The target is a PASTA domain-containing protein from Sciscionella.

Target sequence: MSRFGLRFRETRQVPVPSLLGLTGSEARSRASKEGLRLIEFGEGARVVSQDPMAEIWAPPGAAVTVWLDGLDVDAPPIPEPRSR

Starting nanobody, numbered sequentially along the chain: QVQLVESGGGSVQAGGSLRLSCAASGKTLSEYNIGWFRQAPGKEREGVAALIGSDGSTYYADSVKGRFTVSLDNAKNTVYLQMNSLKPEDTALYYCAAQKLDDTIRMSRRYMDYWGQGTQVTVSA

All structures and binding effects below were computed, so none should be taken as an experimental result.

The first mutant was Arg106Lys/Met107His, in the nanobody's CDR3. Arg106 lay against target Glu40 and the like-charged Arg28, while Met107 made a backbone hydrogen bond with Glu40 and packed on Glu40 and Phe41. The variant showed greatly reduced predicted binding. No reliable complex emerged. Histidine may be too polar beside Phe41, but either mutation could have been responsible.

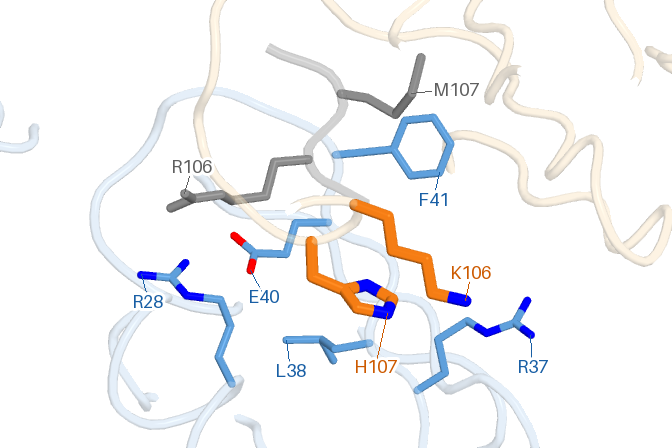
Arg106Lys/Met107His laid onto the earlier pose near target Arg28, Glu40 and Phe41, with old side chains gray, new ones orange and target residues blue. Here and below, any dashes link polar atoms that lie close in one sampled model; the discussion ignores those that don't recur across predictions.

Next came Thr104Asp/Ile105Ala. Thr104 rested on target Arg28, and Ile105 packed on Ile39 while pairing its backbone with Leu38 and Glu40. Modelled with the target, this variant was seemingly a stronger binder, and it became the running best. Asp104 hydrogen-bonded to the backbone of target Leu38, and Ala105 kept the contacts isoleucine had made. The added bond, or less bulk at 105, may have helped the loop settle along the target strand.

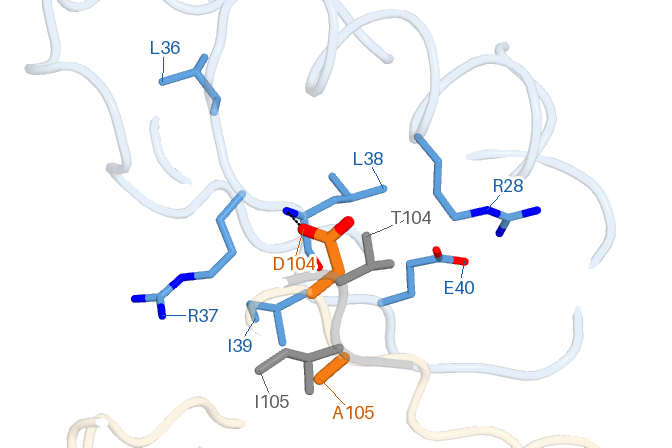
Thr104Asp/Ile105Ala beside target Arg28 and Leu38 to Glu40.

Ile52Arg replaced a CDR2 residue that packed on target Ile39. Predicted binding deteriorated sharply. Arg52 sat near target Arg37, and the nanobody's Asp55 lost its salt bridge to that residue. Trading a hydrophobic contact for charge repulsion was the likely cost.

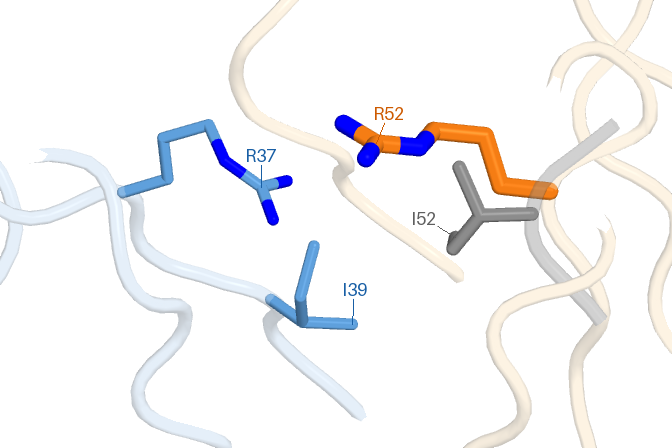
Ile52Arg with target Arg37 and Ile39.

Ala105Trp/Arg106Lys/Tyr111Phe/Asp113Met altered CDR3. Ala105 lay along the target strand, Arg106 now had a salt bridge to target Glu40, Tyr111 grazed Pro76, and Asp113 had no steady partner. The result was a large loss of predicted affinity. The model found no convincing pose, perhaps because tryptophan was too big to sit where the backbones met.

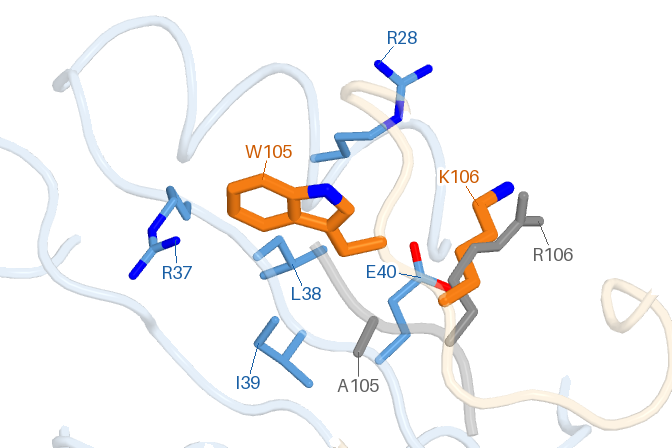
Ala105Trp and Arg106Lys near target Arg28, Ile39 and Glu40.

Thr58Gln/Ala105Ile changed a CDR2 residue with no steady contact and restored isoleucine opposite target Ile39. The variant showed reduced binding in the prediction. Gln58 found no partner and Ile105 made the same contacts as alanine, so the contacts did not explain the drop. It hinted that a small residue suited 105, although that mutation was not tested alone.

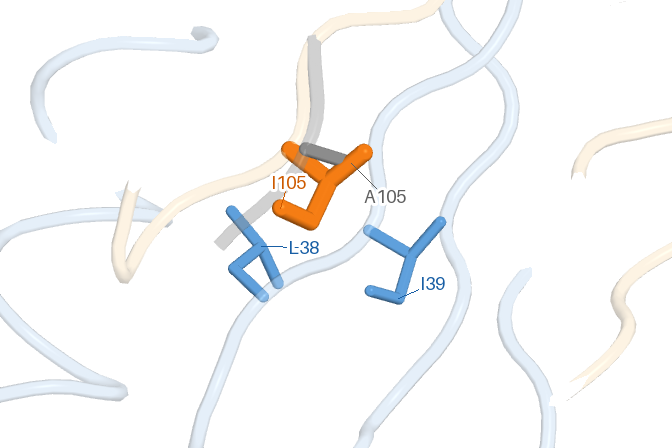
Ala105Ile against target Leu38 and Ile39.

Ala105Ile/Met107Leu changed the residues that packed on target Ile39 and Phe41, respectively. In the modelled complex, it looked a much weaker binder. Both contacts survived, and Leu107 even added a backbone bond to target Gly42. Two branched side chains might have strained the fit, but the contacts showed no clear cause.

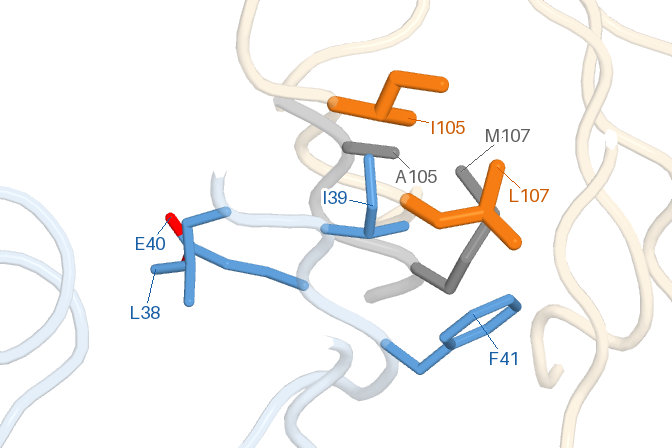
Ala105Ile/Met107Leu along target Leu38 to Phe41.

Lys100Pro/Met107Leu paired the same swap beside target Phe41 with a change at a CDR3 residue that had no steady contact. Binding was predicted to deteriorate. Leu107 kept methionine's contacts, but the pose shifted. The nanobody's Arg109 gained a salt bridge to target Glu43, while Asp55 and Lys65 lost theirs to target Arg37 and Asp51. Proline restricts the backbone and may have reshaped the loop.

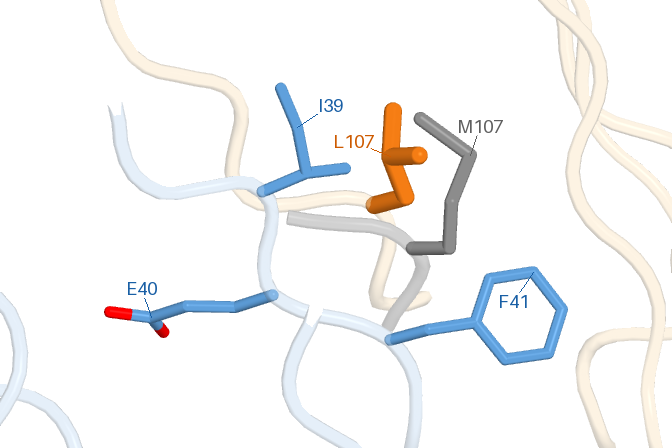
Met107Leu beside target Ile39, Glu40 and Phe41.

Tyr59Ile removed a CDR2 ring that hydrogen-bonded to target Arg37 and packed on Ile39, Phe41 and Ala63. It brought a gain in predicted affinity and became the running best. The pose shifted, with Ile59 nestling among target Ile39, Phe41, Thr65 and Trp67, and the backbone of nanobody Tyr60 bonding to Trp67. A compact hydrophobic side chain apparently fitted this patch well enough to outweigh lost polar contacts, including the Asp55 and Lys65 salt bridges.

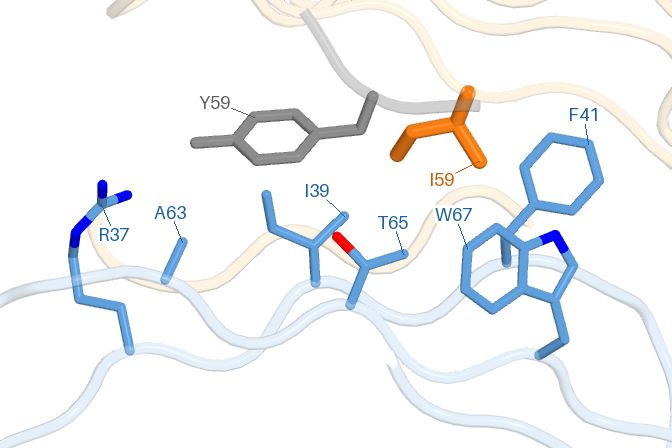
Tyr59Ile among target Arg37, Ile39, Phe41, Ala63, Thr65 and Trp67.

Asp103Phe/Asp104Asn/Arg109Lys/Arg110Gln followed. Asp103 made a backbone bond to target Arg37, Asp104 bonded to the Leu38 backbone, Arg109 touched Ile78 and formed a salt bridge with Glu43, and Arg110 packed on Pro76. This variant showed improved predicted binding and was carried forward. Phe103 kept the backbone bond and added packing on target Leu36 and Arg37, and Asn104 both bonded to and packed on Leu38. Lys109 stayed on Glu43 without the salt bridge, Gln110 only brushed the target's tail, and nanobody Ser54 gained a hydrogen bond to Arg37. The extra packing was a plausible cause, but no single mutation could be credited.

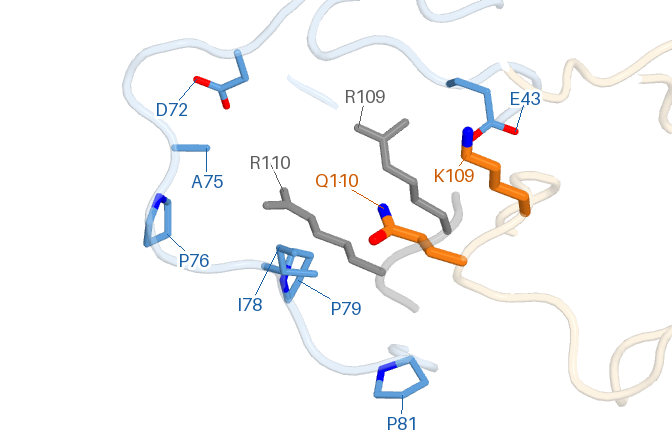
Arg109Lys and Arg110Gln near target Glu43, Pro76, Ile78, Pro79 and Pro81.

In Ile52Lys/Ser57Leu/Asp102Asn/Phe103Trp, Ile52 had packed on target Ile39 and Phe103 on Leu36 and Arg37, while Ser57 and Asp102 had grazed Ile39 and Arg37, respectively. The modelled variant appeared a far weaker binder. It had no dependable pose. Lysine at 52 may have repeated arginine's problem by bringing positive charge near target Arg37.

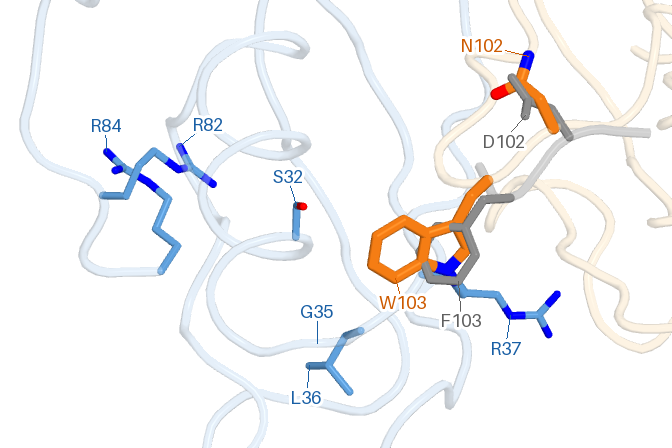
Asp102Asn and Phe103Trp near target Gly35, Leu36 and Arg37.

Ile52Leu/Asp102Ser/Phe103Asp/Ser108Ala revisited the contacts with target Ile39, Leu36 and Arg37, and changed a serine that brushed Gly42 and Glu43. Computed binding deteriorated. Leu52 and Ala108 behaved much like their predecessors, but Ser102 had no steady contact and Asp103 kept only the backbone bond. Nanobody Ser54 lost its bond to Arg37, and Asn104 its packing on Leu38. This was consistent with a useful role for the ring at 103.

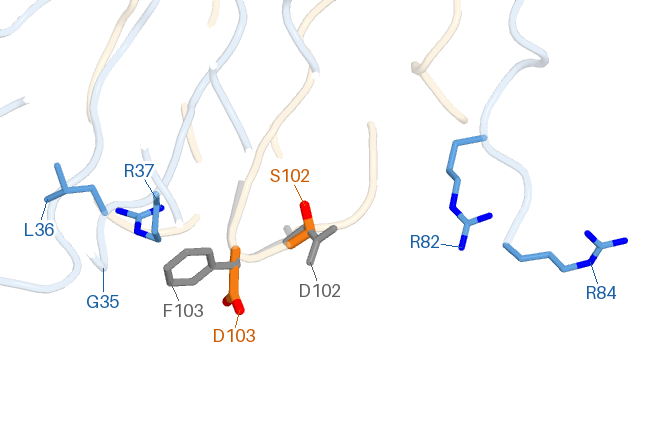
Asp102Ser and Phe103Asp beside target Gly35, Leu36 and Arg37.

Asp55Tyr removed a CDR2 carboxylate that, in the running best, again formed a salt bridge with target Arg37. Predicted affinity fell. Tyr55 made no steady contact, and the neighbouring Ser54 also let go of Arg37. A short acidic side chain probably held that arginine in a way the neutral ring could not.

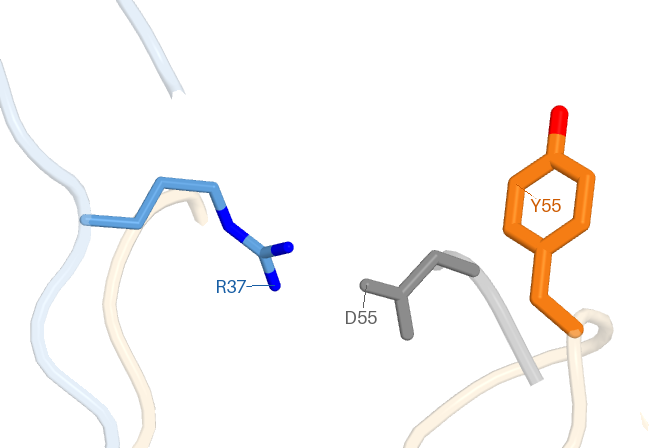
Asp55Tyr with target Arg37.

Lys109Asp/Tyr111Trp changed residues that packed on target Glu43 and Arg82, respectively. The variant showed essentially unchanged predicted binding, and the running best stood. Asp109 kept a backbone bond to Glu43, Trp111 had no steady contact, and nanobody Met107 gained a backbone bond to target Gly42. Since even a charge reversal was tolerated, the side chain at 109 probably mattered little.

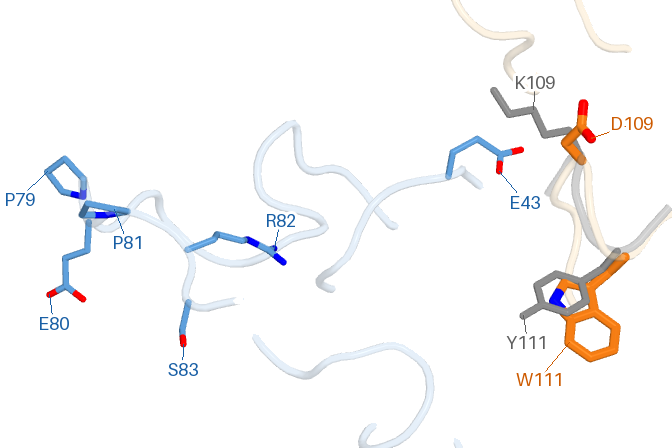
Lys109Asp/Tyr111Trp near target Glu43 and Pro79 to Ser83.

In Met107Leu/Gln110Arg, the methionine had packed on target Phe41 and the glutamine had skimmed Pro79, Pro81 and Arg82. In the model it seemed about as strong a binder as the running best, and it was not kept. The pose shifted, Leu107 retained Phe41 and added a backbone bond to Gly42, Arg110 grazed Glu43, and nanobody Ser108 bonded to Glu43. Leucine thus looked acceptable here, so the earlier losses with it may have come from the accompanying mutations.

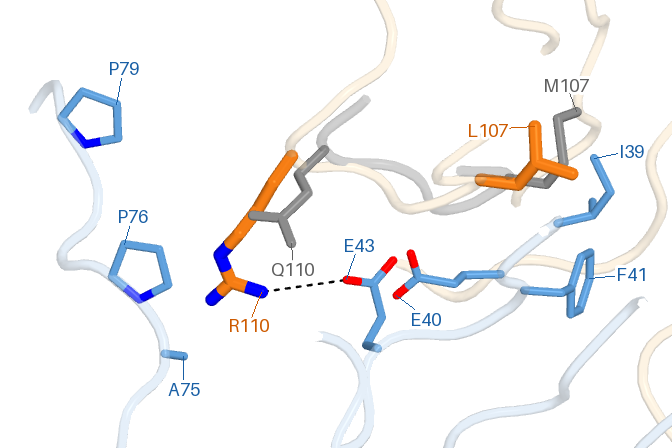
Met107Leu/Gln110Arg near target Phe41, Glu43, Pro76 and Pro79.

Ile59Leu/Asp102Asn/Asn104Ile/Asp113Ser came next. Ile59 sat in the target's hydrophobic patch, Asp102 grazed Arg37, Asn104 bonded to the Leu38 backbone, and Asp113 now had a salt bridge to Arg82. Binding was predicted to deteriorate severely. No trustworthy pose was found. Isoleucine at 104 cannot make a side-chain hydrogen bond and serine at 113 cannot make a salt bridge, and both may have counted.

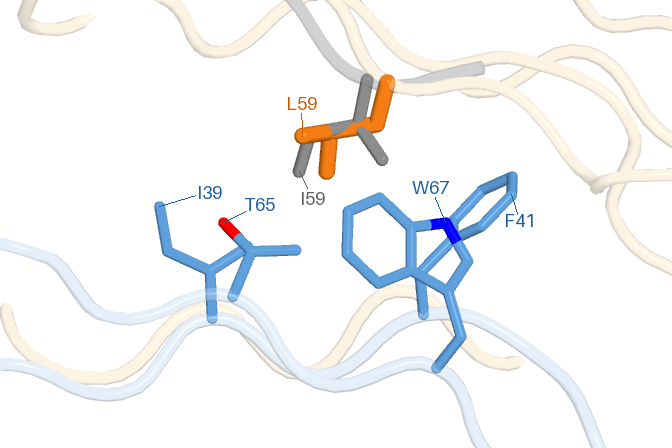
Ile59Leu with target Ile39, Phe41, Thr65 and Trp67.

Ile52Ser/Phe103Asp/Asn104Thr/Ala105Ile changed a CDR2 contact with target Ile39 and the CDR3 stretch running along Leu36 to Glu40. It gave a steep loss of predicted affinity. The model could not place it with confidence. Removing hydrophobic packing at 52 and 103 while enlarging 105 plausibly undermined the site.

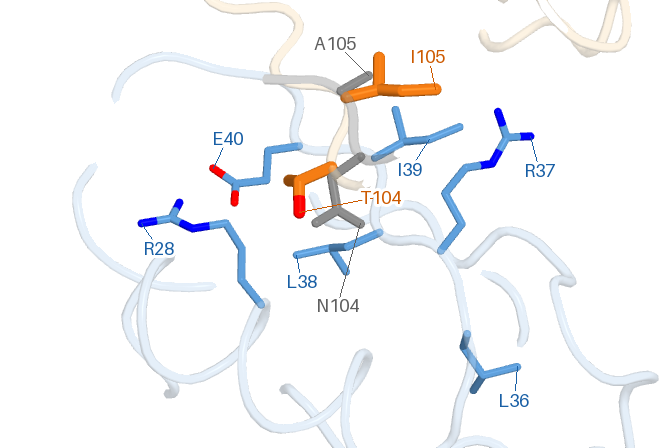
Asn104Thr and Ala105Ile along target Leu36 to Glu40.

Phe103Trp/Asn104Arg/Ala105Thr/Tyr111Arg altered that same stretch, plus the tyrosine resting on target Arg82. The variant showed much lower predicted binding. Without a credible pose, the cause was uncertain, though the new arginines could have been repelled by target Arg28, Arg37 or Arg82.

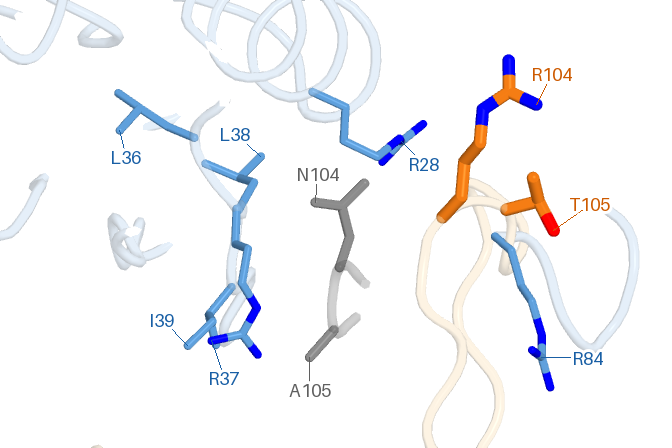
Asn104Arg and Ala105Thr laid onto the earlier pose near target Arg28 and Leu36 to Ile39.

Ile59Asn changed only the residue packed among target Ile39, Phe41, Thr65 and Trp67. Modelled in the complex, it was seemingly a far weaker binder. The pose shifted, Asn59 made only glancing contacts, and nanobody Ala61 came off Phe41. Asparagine is close to isoleucine in size, so its polarity was the likely mismatch.

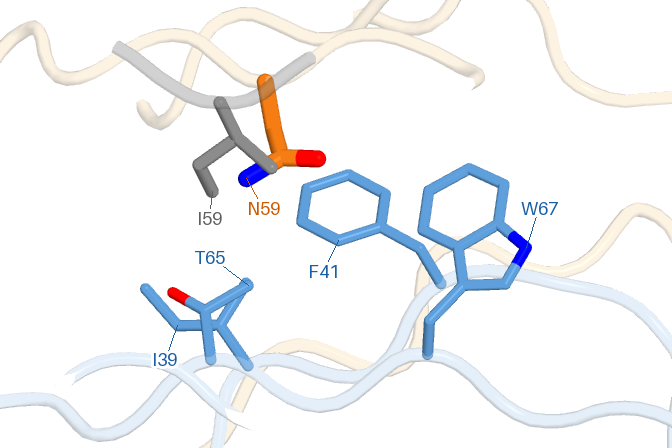
Ile59Asn facing target Ile39, Phe41, Thr65 and Trp67.

Ser57Thr/Ile59Gln/Ala105Gly/Tyr111Asn changed Ile59 in that patch, Ser57 and Ala105 beside target Ile39, and Tyr111 on Arg82. Predicted binding deteriorated greatly. No settled pose emerged. Another amide at 59 probably suited the patch poorly, and glycine may have loosened the backbone pairing.

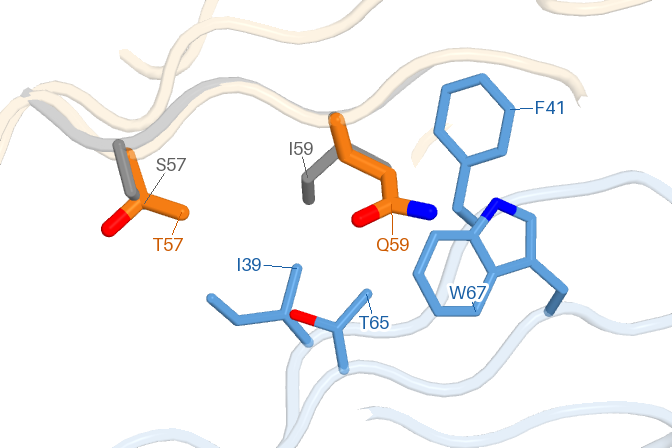
Ser57Thr and Ile59Gln laid onto the earlier pose near target Ile39, Phe41, Thr65 and Trp67.

The best design overall carried Tyr59Ile/Asp103Phe/Thr104Asn/Ile105Ala/Arg109Lys/Arg110Gln. It had a confidently modelled interface and was predicted to bind far better than the starting nanobody.

Final sequence: QVQLVESGGGSVQAGGSLRLSCAASGKTLSEYNIGWFRQAPGKEREGVAALIGSDGSTIYADSVKGRFTVSLDNAKNTVYLQMNSLKPEDTALYYCAAQKLDFNARMSKQYMDYWGQGTQVTVSA

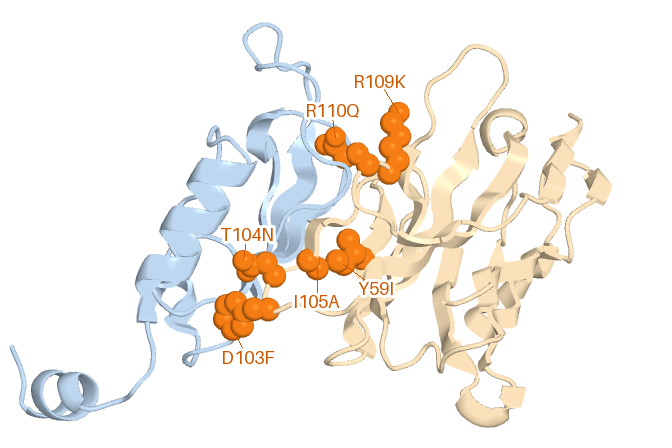
The final complex, with the target pale blue, the nanobody pale orange and the side chains that differ from the start as orange spheres.

For this target, the predictions favored a CDR3 paired backbone to backbone with Leu38 and Glu40 through nanobody positions 105 and 107. The preferred side chains, all inferred from combined mutations, were a phenyl ring at 103, a small hydrogen-bonding residue at 104, alanine at 105, and methionine or leucine at 107 against target Phe41. Arg106, bridging to target Glu40, stayed in every improved design, while 109 to 111 appeared more forgiving.

The clearest evidence came from single mutations in CDR2. It favored isoleucine at 59 on the target's Ile39, Phe41, Thr65 and Trp67 patch, a hydrophobic residue at 52 on Ile39, and aspartate at 55 facing Arg37. The predictions argued against a polar residue at 59, positive charge at 52, losing the acid at 55 and, less certainly, extra bulk at 105.